# A helical minibinder against a HEPN AbiU2-like domain

The binder covered a mostly helical surface of a HEPN AbiU2-like domain-containing protein from Hyphomicrobiales. Nonpolar side chains lay in the middle of this surface, bordered by acidic residues, a pair of arginines and a loop near the N-terminus. All structures and outcomes described here came from computation, and none was measured.

Target sequence: MAVETKLIELPEVPDLAGRLDRIRSISREIELLPDETYAPQGSFLADVEWFSLAAVTKSTSNANAFELLVNARNTVAAAAVVRMQIEAAMRLFGLTLVDDIEDAGTKLMHGAKYSSLKLAGTKDALRDKILHEELSKEYEWVSESYEATSAYVHLDRMNVTSKLTHLDHDTFFNLSGVDAKWPESAYYDLADTFYIALRMTRNLLQAFLAERPQPEARAAILQKWREERDGKDRYDGEGTQ

Starting binder: NFRKKKRKLRIMTRFWLNLMADIVGDIEEFIRTNNNEDTIRAWLSDLEDEFDELVSFVKRMYAS

Predicted complex (target, then binder):
């Protein structure tokens, strides 16, 4: 049986400006999620939703930084921003992997490190490796994108080779963090990866906000109202005034 | 407990539905910008795959 895990492909956009436009658009959508995500009246933000709201600010800040860095042709810093956004998405997804979402949220809001959370049914900490493995079961692109952006964040052979292969015979080193000679198309994959990470973040944030808890008092009131309705066939003759 | 499992199920179901909505939006954008039948069929196949994953997820959650 042939098994194919597909990455979600994006519609073609002709240039970098268009890619940055859709990044701005989804960033604005994320910024509005707390106000625009419907939930029944009486719903409230538990600790896990409050923790998740940090991803709103982080995402909009990352989107602004990414655009500035790409416009400045700062490839290394732009890739680091992409990795930070992938991490934000992974950490939101990881909250769905714990035994008790509410307990996890409370721990995080009281200052626990994210790595103190455990994969449900195990003692395994939700470290980046586990998050990456679990998310990659659903999203194969995460594995490839995380590895590619890691090379930019950590000083390694790719960063050195990239700087040295831009030198010609006349021995010029470009040691700045700016890649002024790179064409727009060199940033297409970074921008598309960043956009996909933002879409993932938006989808997780919307899901948490839409399913925020309701007070037990509201549930109890509705149950009492239902019970009173079922009992009305026994009118006891009390007069109306 | 059951209430906590139900909430986790609802969150993950909404997440999957949001992914499927993104595929629909991508199809709409493609149609608006060009009319490549093979690309549309590929995206419809992706939508079917995401639906199958949602069904599998729901089955696993109710089986546990």
């Amino acid at each position: 049986m042939a098994v194919e895990t597909k990455l979600i492909e994006l519609p073609e956009v002709p240039d970098l400006a268009g890619r940055l436009d859709r990044i701005r658009s989804i960033s604005r959508e994320i910024e509005l999620l707390p106000d625009e995500t419907y939930a029944p009246q009486g719903s409230f933000l538990a600790d896990v939703e409050w923790f998740s709201l940090a991803a709103v600010t982080k995402s909009t800040s990352n989107a602004n930084a990414f655009e500035l860095l790409v416009n400045a042709r700062n490839t290394v810093a732009a890739a680091a921003v992409v990795r930070m956004q992938i991490e934000a998405a992974m950490r939101l997804f990881g909250l769905t992997l714990v035994d008790d979402i509410e307990d996890a949220g409370t721990k995080l809001m009281h200052g626990a490190k994210y790595s103190s959370l455990k994969l449900a049914g195990t003692k395994d900490a939700l470290r980046d490796k586990i998050l990456h493995e679990e998310l990659s079961k659903e999203y194969e692109w995460v594995s490839e994108s995380y590895e590619a952006t890691s090379a930019y964040v950590h000083l390694d052979r790719m960063n050195v080779t990239s700087k040295l292969t831009h030198l010609d015979h006349d021995t010029f080193f470009n040691l700045s963090g700016v890649d002024a000679k790179w064409p727009e198309s060199a940033y297409y994959d970074l921008a598309d990866t960043f956009y996909i990470a933002l879409r993932m973040t938006r989808n997780l944030l919307q899901a948490f906000l839409a399913e925020r808890p309701q007070p037990e008092a509201r549930a109890a009131i509705l149950q009492k109202w239902r019970e009173e309705r079922d009992g009305k066939d026994r009118y006891d003759g009390e007069g109306t005034q | 407990n059951f209430r906590k499992k139900k909430r986790k199920l609802r969150i993950m179901t909404r997440f999957w539905l949001n992914l499927m909505a993104d595929i629909v939006g991508d199809i709409e954008e493609f149609i608006r910008t060009n009319n490549n039948e093979d690309t549309i069929r590929a995206w419809l196949s992706d939508l079917e795959d995401e639906f199958d994953e949602l069904v599998s997820f729901v089955k696993r959650m109710y089986a546990s």

The 64-residue binder initially met the target through helix 1. Each step made one or two swaps in the template, meaning the best design so far, and was compared with it.

## The N-terminal loop and the arginine pair

Step 1, W43L in binder helix 2, was computed to be favorable. Neither side chain made a steady target contact, so any benefit was probably indirect. Elsewhere, binder F30 gained packing against target L10 and P11, and binder F15 exchanged target M200 for E138. The smaller leucine may have let the helices settle differently. L43 entered the template.

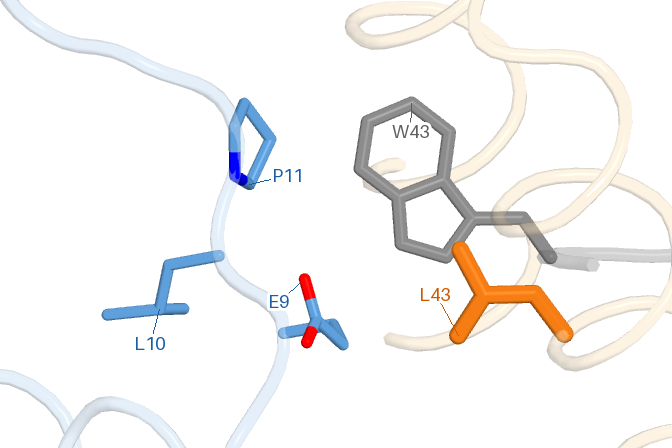
W43L is shown with target E9, L10 and P11, with the old side chain gray, the new one orange and target residues blue. Each close-up shows one of several predicted models, with close polar atoms joined by dashes; the text counts only contacts that most of the models share.

Step 2 combined M12Y and F30N in helix 1 and left computed binding about level. Binder M12 had rested against target F93 and T96, whereas tyrosine kept only F93. Binder F30 had covered target E9, L10 and P11, a stretch that asparagine merely grazed. The separate effects could not be resolved, and neither swap was kept.

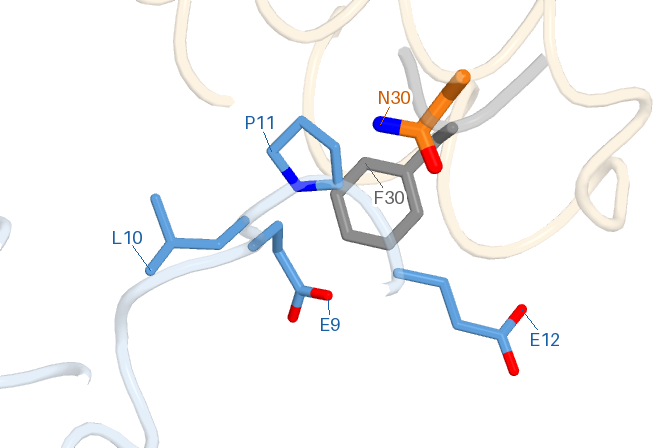
F30N is shown with target E9, L10, P11 and E12.

Step 3, D22Q in helix 1, was predicted to weaken binding. The aspartate had formed salt bridges with target R199 and R202 and a hydrogen bond with N203. Glutamine still lay against R199 and hydrogen-bonded to R202 and N203, but its neutral amide apparently offered too little to replace the charge pairing. D22 stayed.

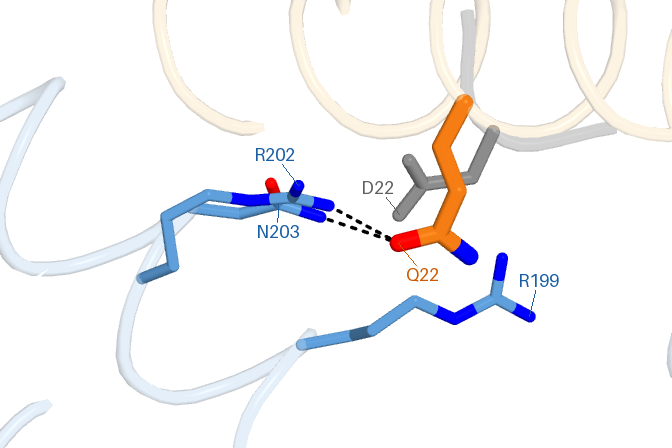
D22Q is shown with target R199, R202 and N203.

## The acidic borders and the loop proline

With W16Y in step 4, computed binding went up. At this helix 1 position, both tryptophan and tyrosine leaned on target E138 and hydrogen-bonded to it. A phenolic hydroxyl may suit that carboxylate better than an indole NH does, although the contacts alone did not explain the gain. Y16 was carried forward.

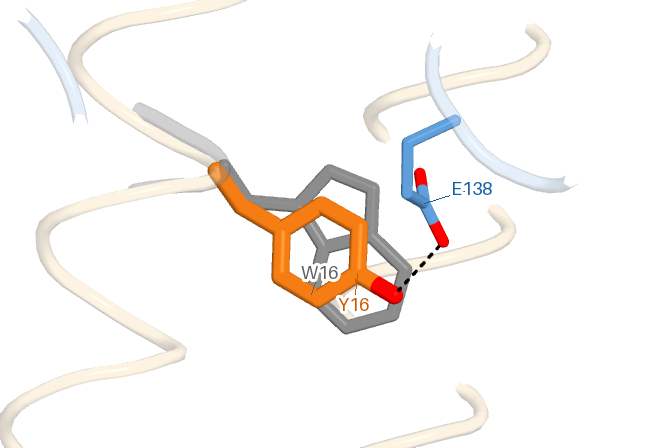
W16Y is shown beside target E138.

Step 5, R10E in helix 1, made no appreciable difference to the prediction. Arginine had formed a salt bridge with target E211, and glutamate kept the packing while placing like charges together. Water may have screened the repulsion, and binder R14 offered E211 another positive partner. The template retained R10.

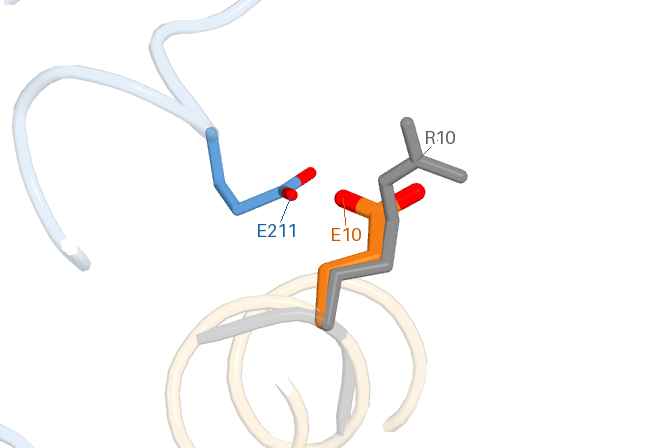
R10E is shown beside target E211.

Step 6 paired D26F in helix 1 with E53R in helix 2, and the variant outperformed the template in silico. Binder D26 had touched target P11 and formed a salt bridge with R199. Phenylalanine gave up that bridge but spread across the target's nonpolar I8, L10 and P11. Binder E53 had sat near the like charge of target E138, whereas arginine hydrogen-bonded to that residue's backbone and lay against E138 and Y139. Either added burial or relief of repulsion could have helped, and both swaps joined the template.

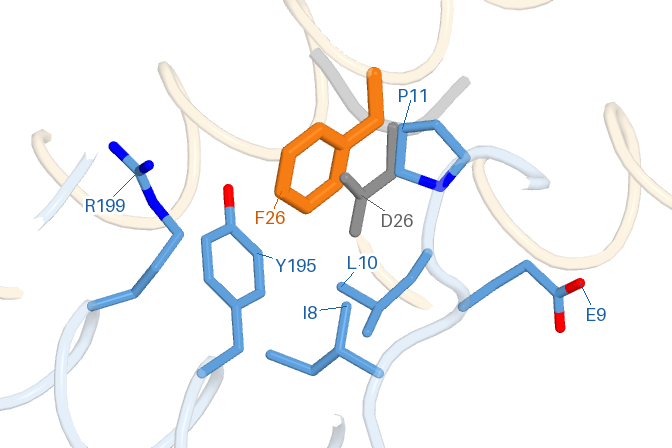
D26F is shown with target I8, E9, L10, P11, Y195 and R199.

In step 7, K4Y near the beginning of helix 1 was computed to be neutral. Lysine had formed a salt bridge with target D99 and touched D100, while tyrosine lay against D100 and E102. The new ring contact may have offset the lost charge pair. K4 remained.

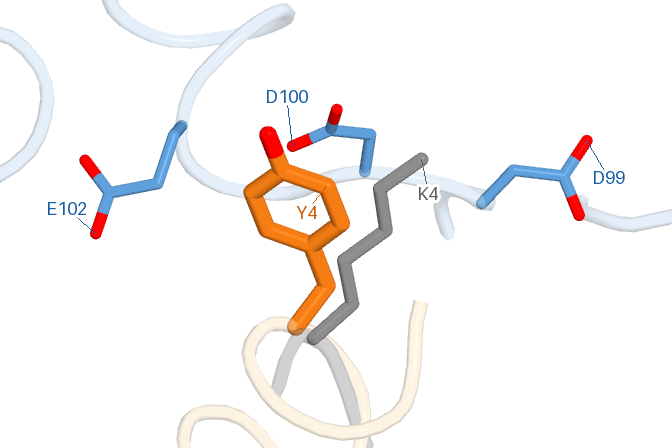
K4Y is shown with target D99, D100 and E102.

## The central helices and their flanks

Step 8, N18K in helix 1 with R53E in helix 2, was strongly disfavored by the calculation. Binder N18 had hydrogen-bonded to target Q206 and the backbone of N203. Lysine touched both residues and R202 but made neither bond. At binder position 53, glutamate lost the backbone hydrogen bond to target E138 and returned a negative charge to its vicinity. Both changes were plausibly costly, but their shares were unknown, and neither was kept.

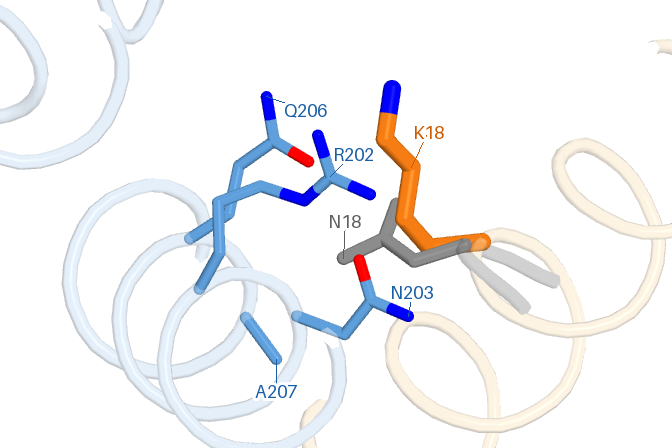
N18K is shown with target R202, N203, Q206 and A207.

Computed binding went down sharply in step 9, with the single helix 1 swap M12L. Methionine had reached target F93 and T96, but leucine reached only T96. Neighboring contacts rearranged too, as binder F15 left target M200 and met F93. Leucine is hydrophobic like methionine, yet shorter and branched. Since the tyrosine tolerated in step 2 had also touched F93, reach toward that ring may have been what mattered. M12 stayed.

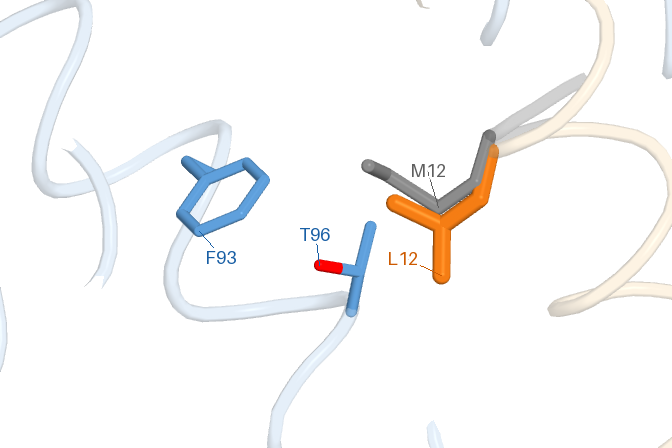
M12L is shown with target F93 and T96.

Step 10, E50F in helix 2, underperformed in silico. Glutamate had rested against target Y139 and hydrogen-bonded to it. Phenylalanine, which has no comparable acceptor, lay against target E138 instead, and binder R53 lost its own packing there. The ring may therefore have both removed a polar contact and disturbed a neighbor. The template kept E50.

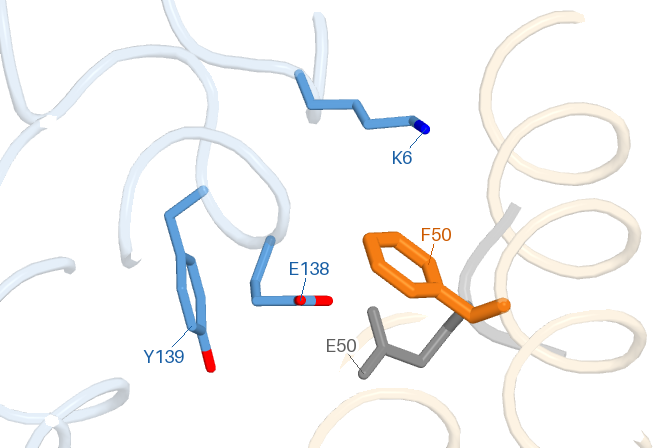
E50F is shown with target K6, E138 and Y139.

Step 11 introduced I11Y and Y16I into helix 1 and was predicted to weaken binding greatly. Binder I11 had fitted against target A207, F208 and E211. The larger tyrosine lost A207, reached I101 and hydrogen-bonded to E49. Isoleucine at binder position 16 made no lasting contact, giving up the hydrogen bond to target E138. The whole binder shifted, and its M12 left target F93. Crowding at one position, a missing donor at the other, or both could have been responsible. The pair was discarded.

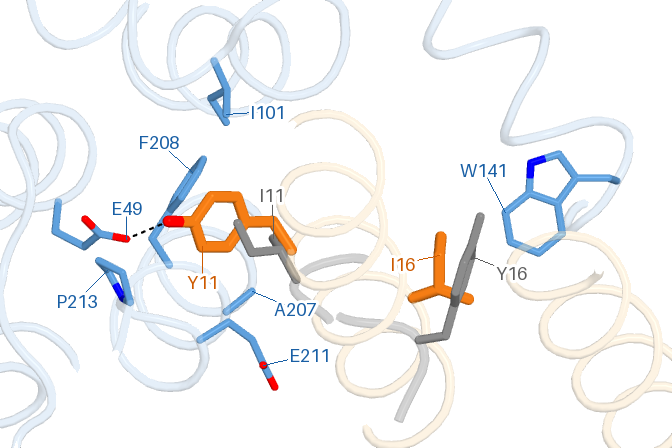
I11Y and Y16I are shown with target residues including E49, I101, A207, F208 and E211.

## Where the loop meets the arginine-bearing helix

In step 12, the helix 1 swaps D22Y and E29G left predicted binding much as before. Tyrosine lost the aspartate's salt bridge to target R199 and its hydrogen bond to N203. It nevertheless lay against R199 and R202 and hydrogen-bonded to the target's own E29. Glycine at binder position 29 gave up contact with target P11. A ring against arginines may have compensated for the lost charge in a way glutamine had not, though the second swap and altered template blurred the comparison. Neither swap was adopted.

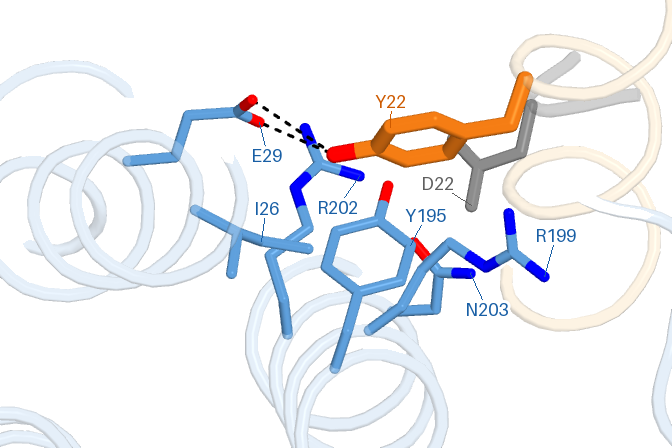
D22Y is shown with target I26, E29, Y195, R199, R202 and N203.

The calculation favored F30D in step 13. In this template, the helix 1 phenylalanine only brushed target E12, and aspartate likewise made only glancing contact with P11 and E12. Nearby, however, binder F26 gained packing against target Y195 and R199, and binder N34 hydrogen-bonded to the backbone of target E12. Replacing a little-used ring with a small polar group may have let these neighbors settle closer. D30 entered the template.

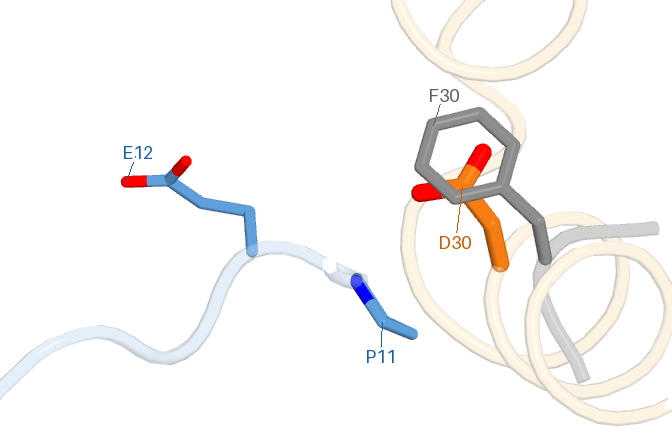
F30D is shown with target P11 and E12.

Step 14, L19Q in helix 1, roughly matched the template in silico. Leucine had touched target I8 and Y139, whereas glutamine hydrogen-bonded to target N203. Binder F26 picked up the contact with I8, which may have helped balance the exchange. L19 was retained.

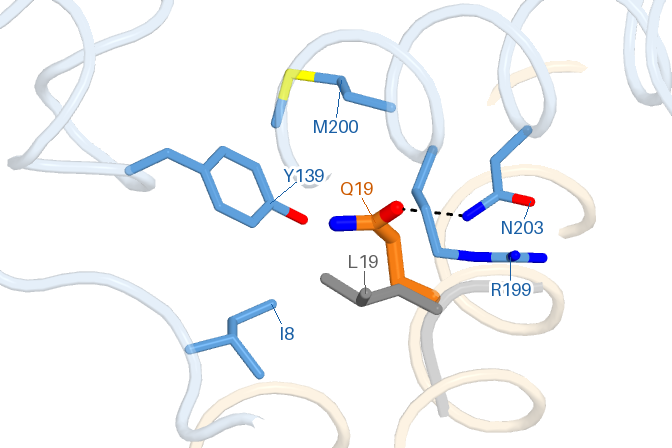
L19Q is shown with target I8, Y139, R199, M200 and N203.

Computed binding also held about steady with F26D in step 15. The ring had contacted target L10, P11, Y195 and R199. Aspartate kept P11 and restored the salt bridge to R199, while binder D22 regained its bridge to target R202. Charge pairing and aromatic packing thus seemed comparable here. This pointed toward E53R as the source of the gain in step 6, although the intervening F30D swap left that uncertain. F26 stayed.

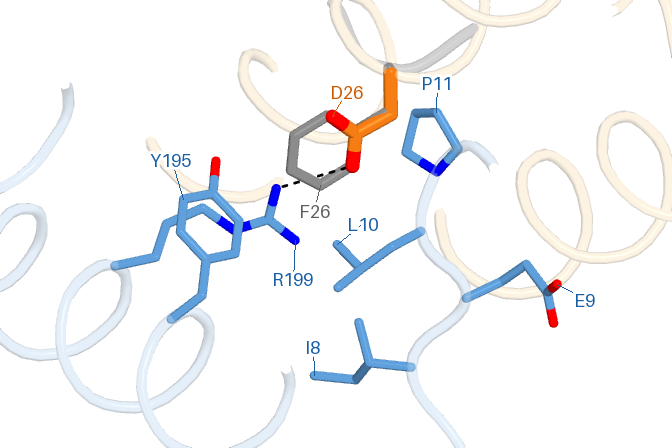
F26D is shown with target I8, E9, L10, P11, Y195 and R199.

## The whole interface

The best design carried W16Y, D26F, F30D, W43L and E53R. It far outperformed the starting binder in silico, and its interface was predicted with confidence.

Final binder: NFRKKKRKLRIMTRFYLNLMADIVGFIEEDIRTNNNEDTIRALLSDLEDEFDRLVSFVKRMYAS

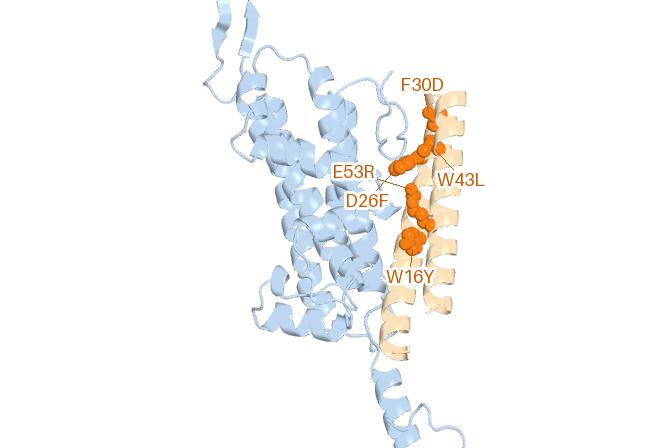
The final complex is shown with the target pale blue, the binder pale orange and the side chains that differ from the start as orange spheres.

The predictions favored a nonpolar center on binder helix 1, with I11 against target A207 and F208, and a long side chain such as M12 reaching target F93. Binder F15 lay against target M200 and L204 but was never varied. Around this center, the favored designs placed hydrogen-bonding groups: binder Y16 and R53 at target E138, binder E50 at target Y139, and binder N18 at target N203 and Q206.

Toward the target's arginines and loop, the calculation preferred aspartate to glutamine at binder position 22, and tolerated tyrosine there in a paired swap. It accepted either a ring or an acid at position 26, and favored aspartate at 30 and leucine at 43 over aromatics that made little contact. Binder positions 4, 10 and 19 tolerated the alternatives tried.

The changes to avoid, according to the predictions, were leucine at binder position 12, glutamine at 22 and phenylalanine at 50, along with two combinations: lysine at 18 with an acid at 53, and a bulky ring at 11 with no hydrogen-bond donor at 16.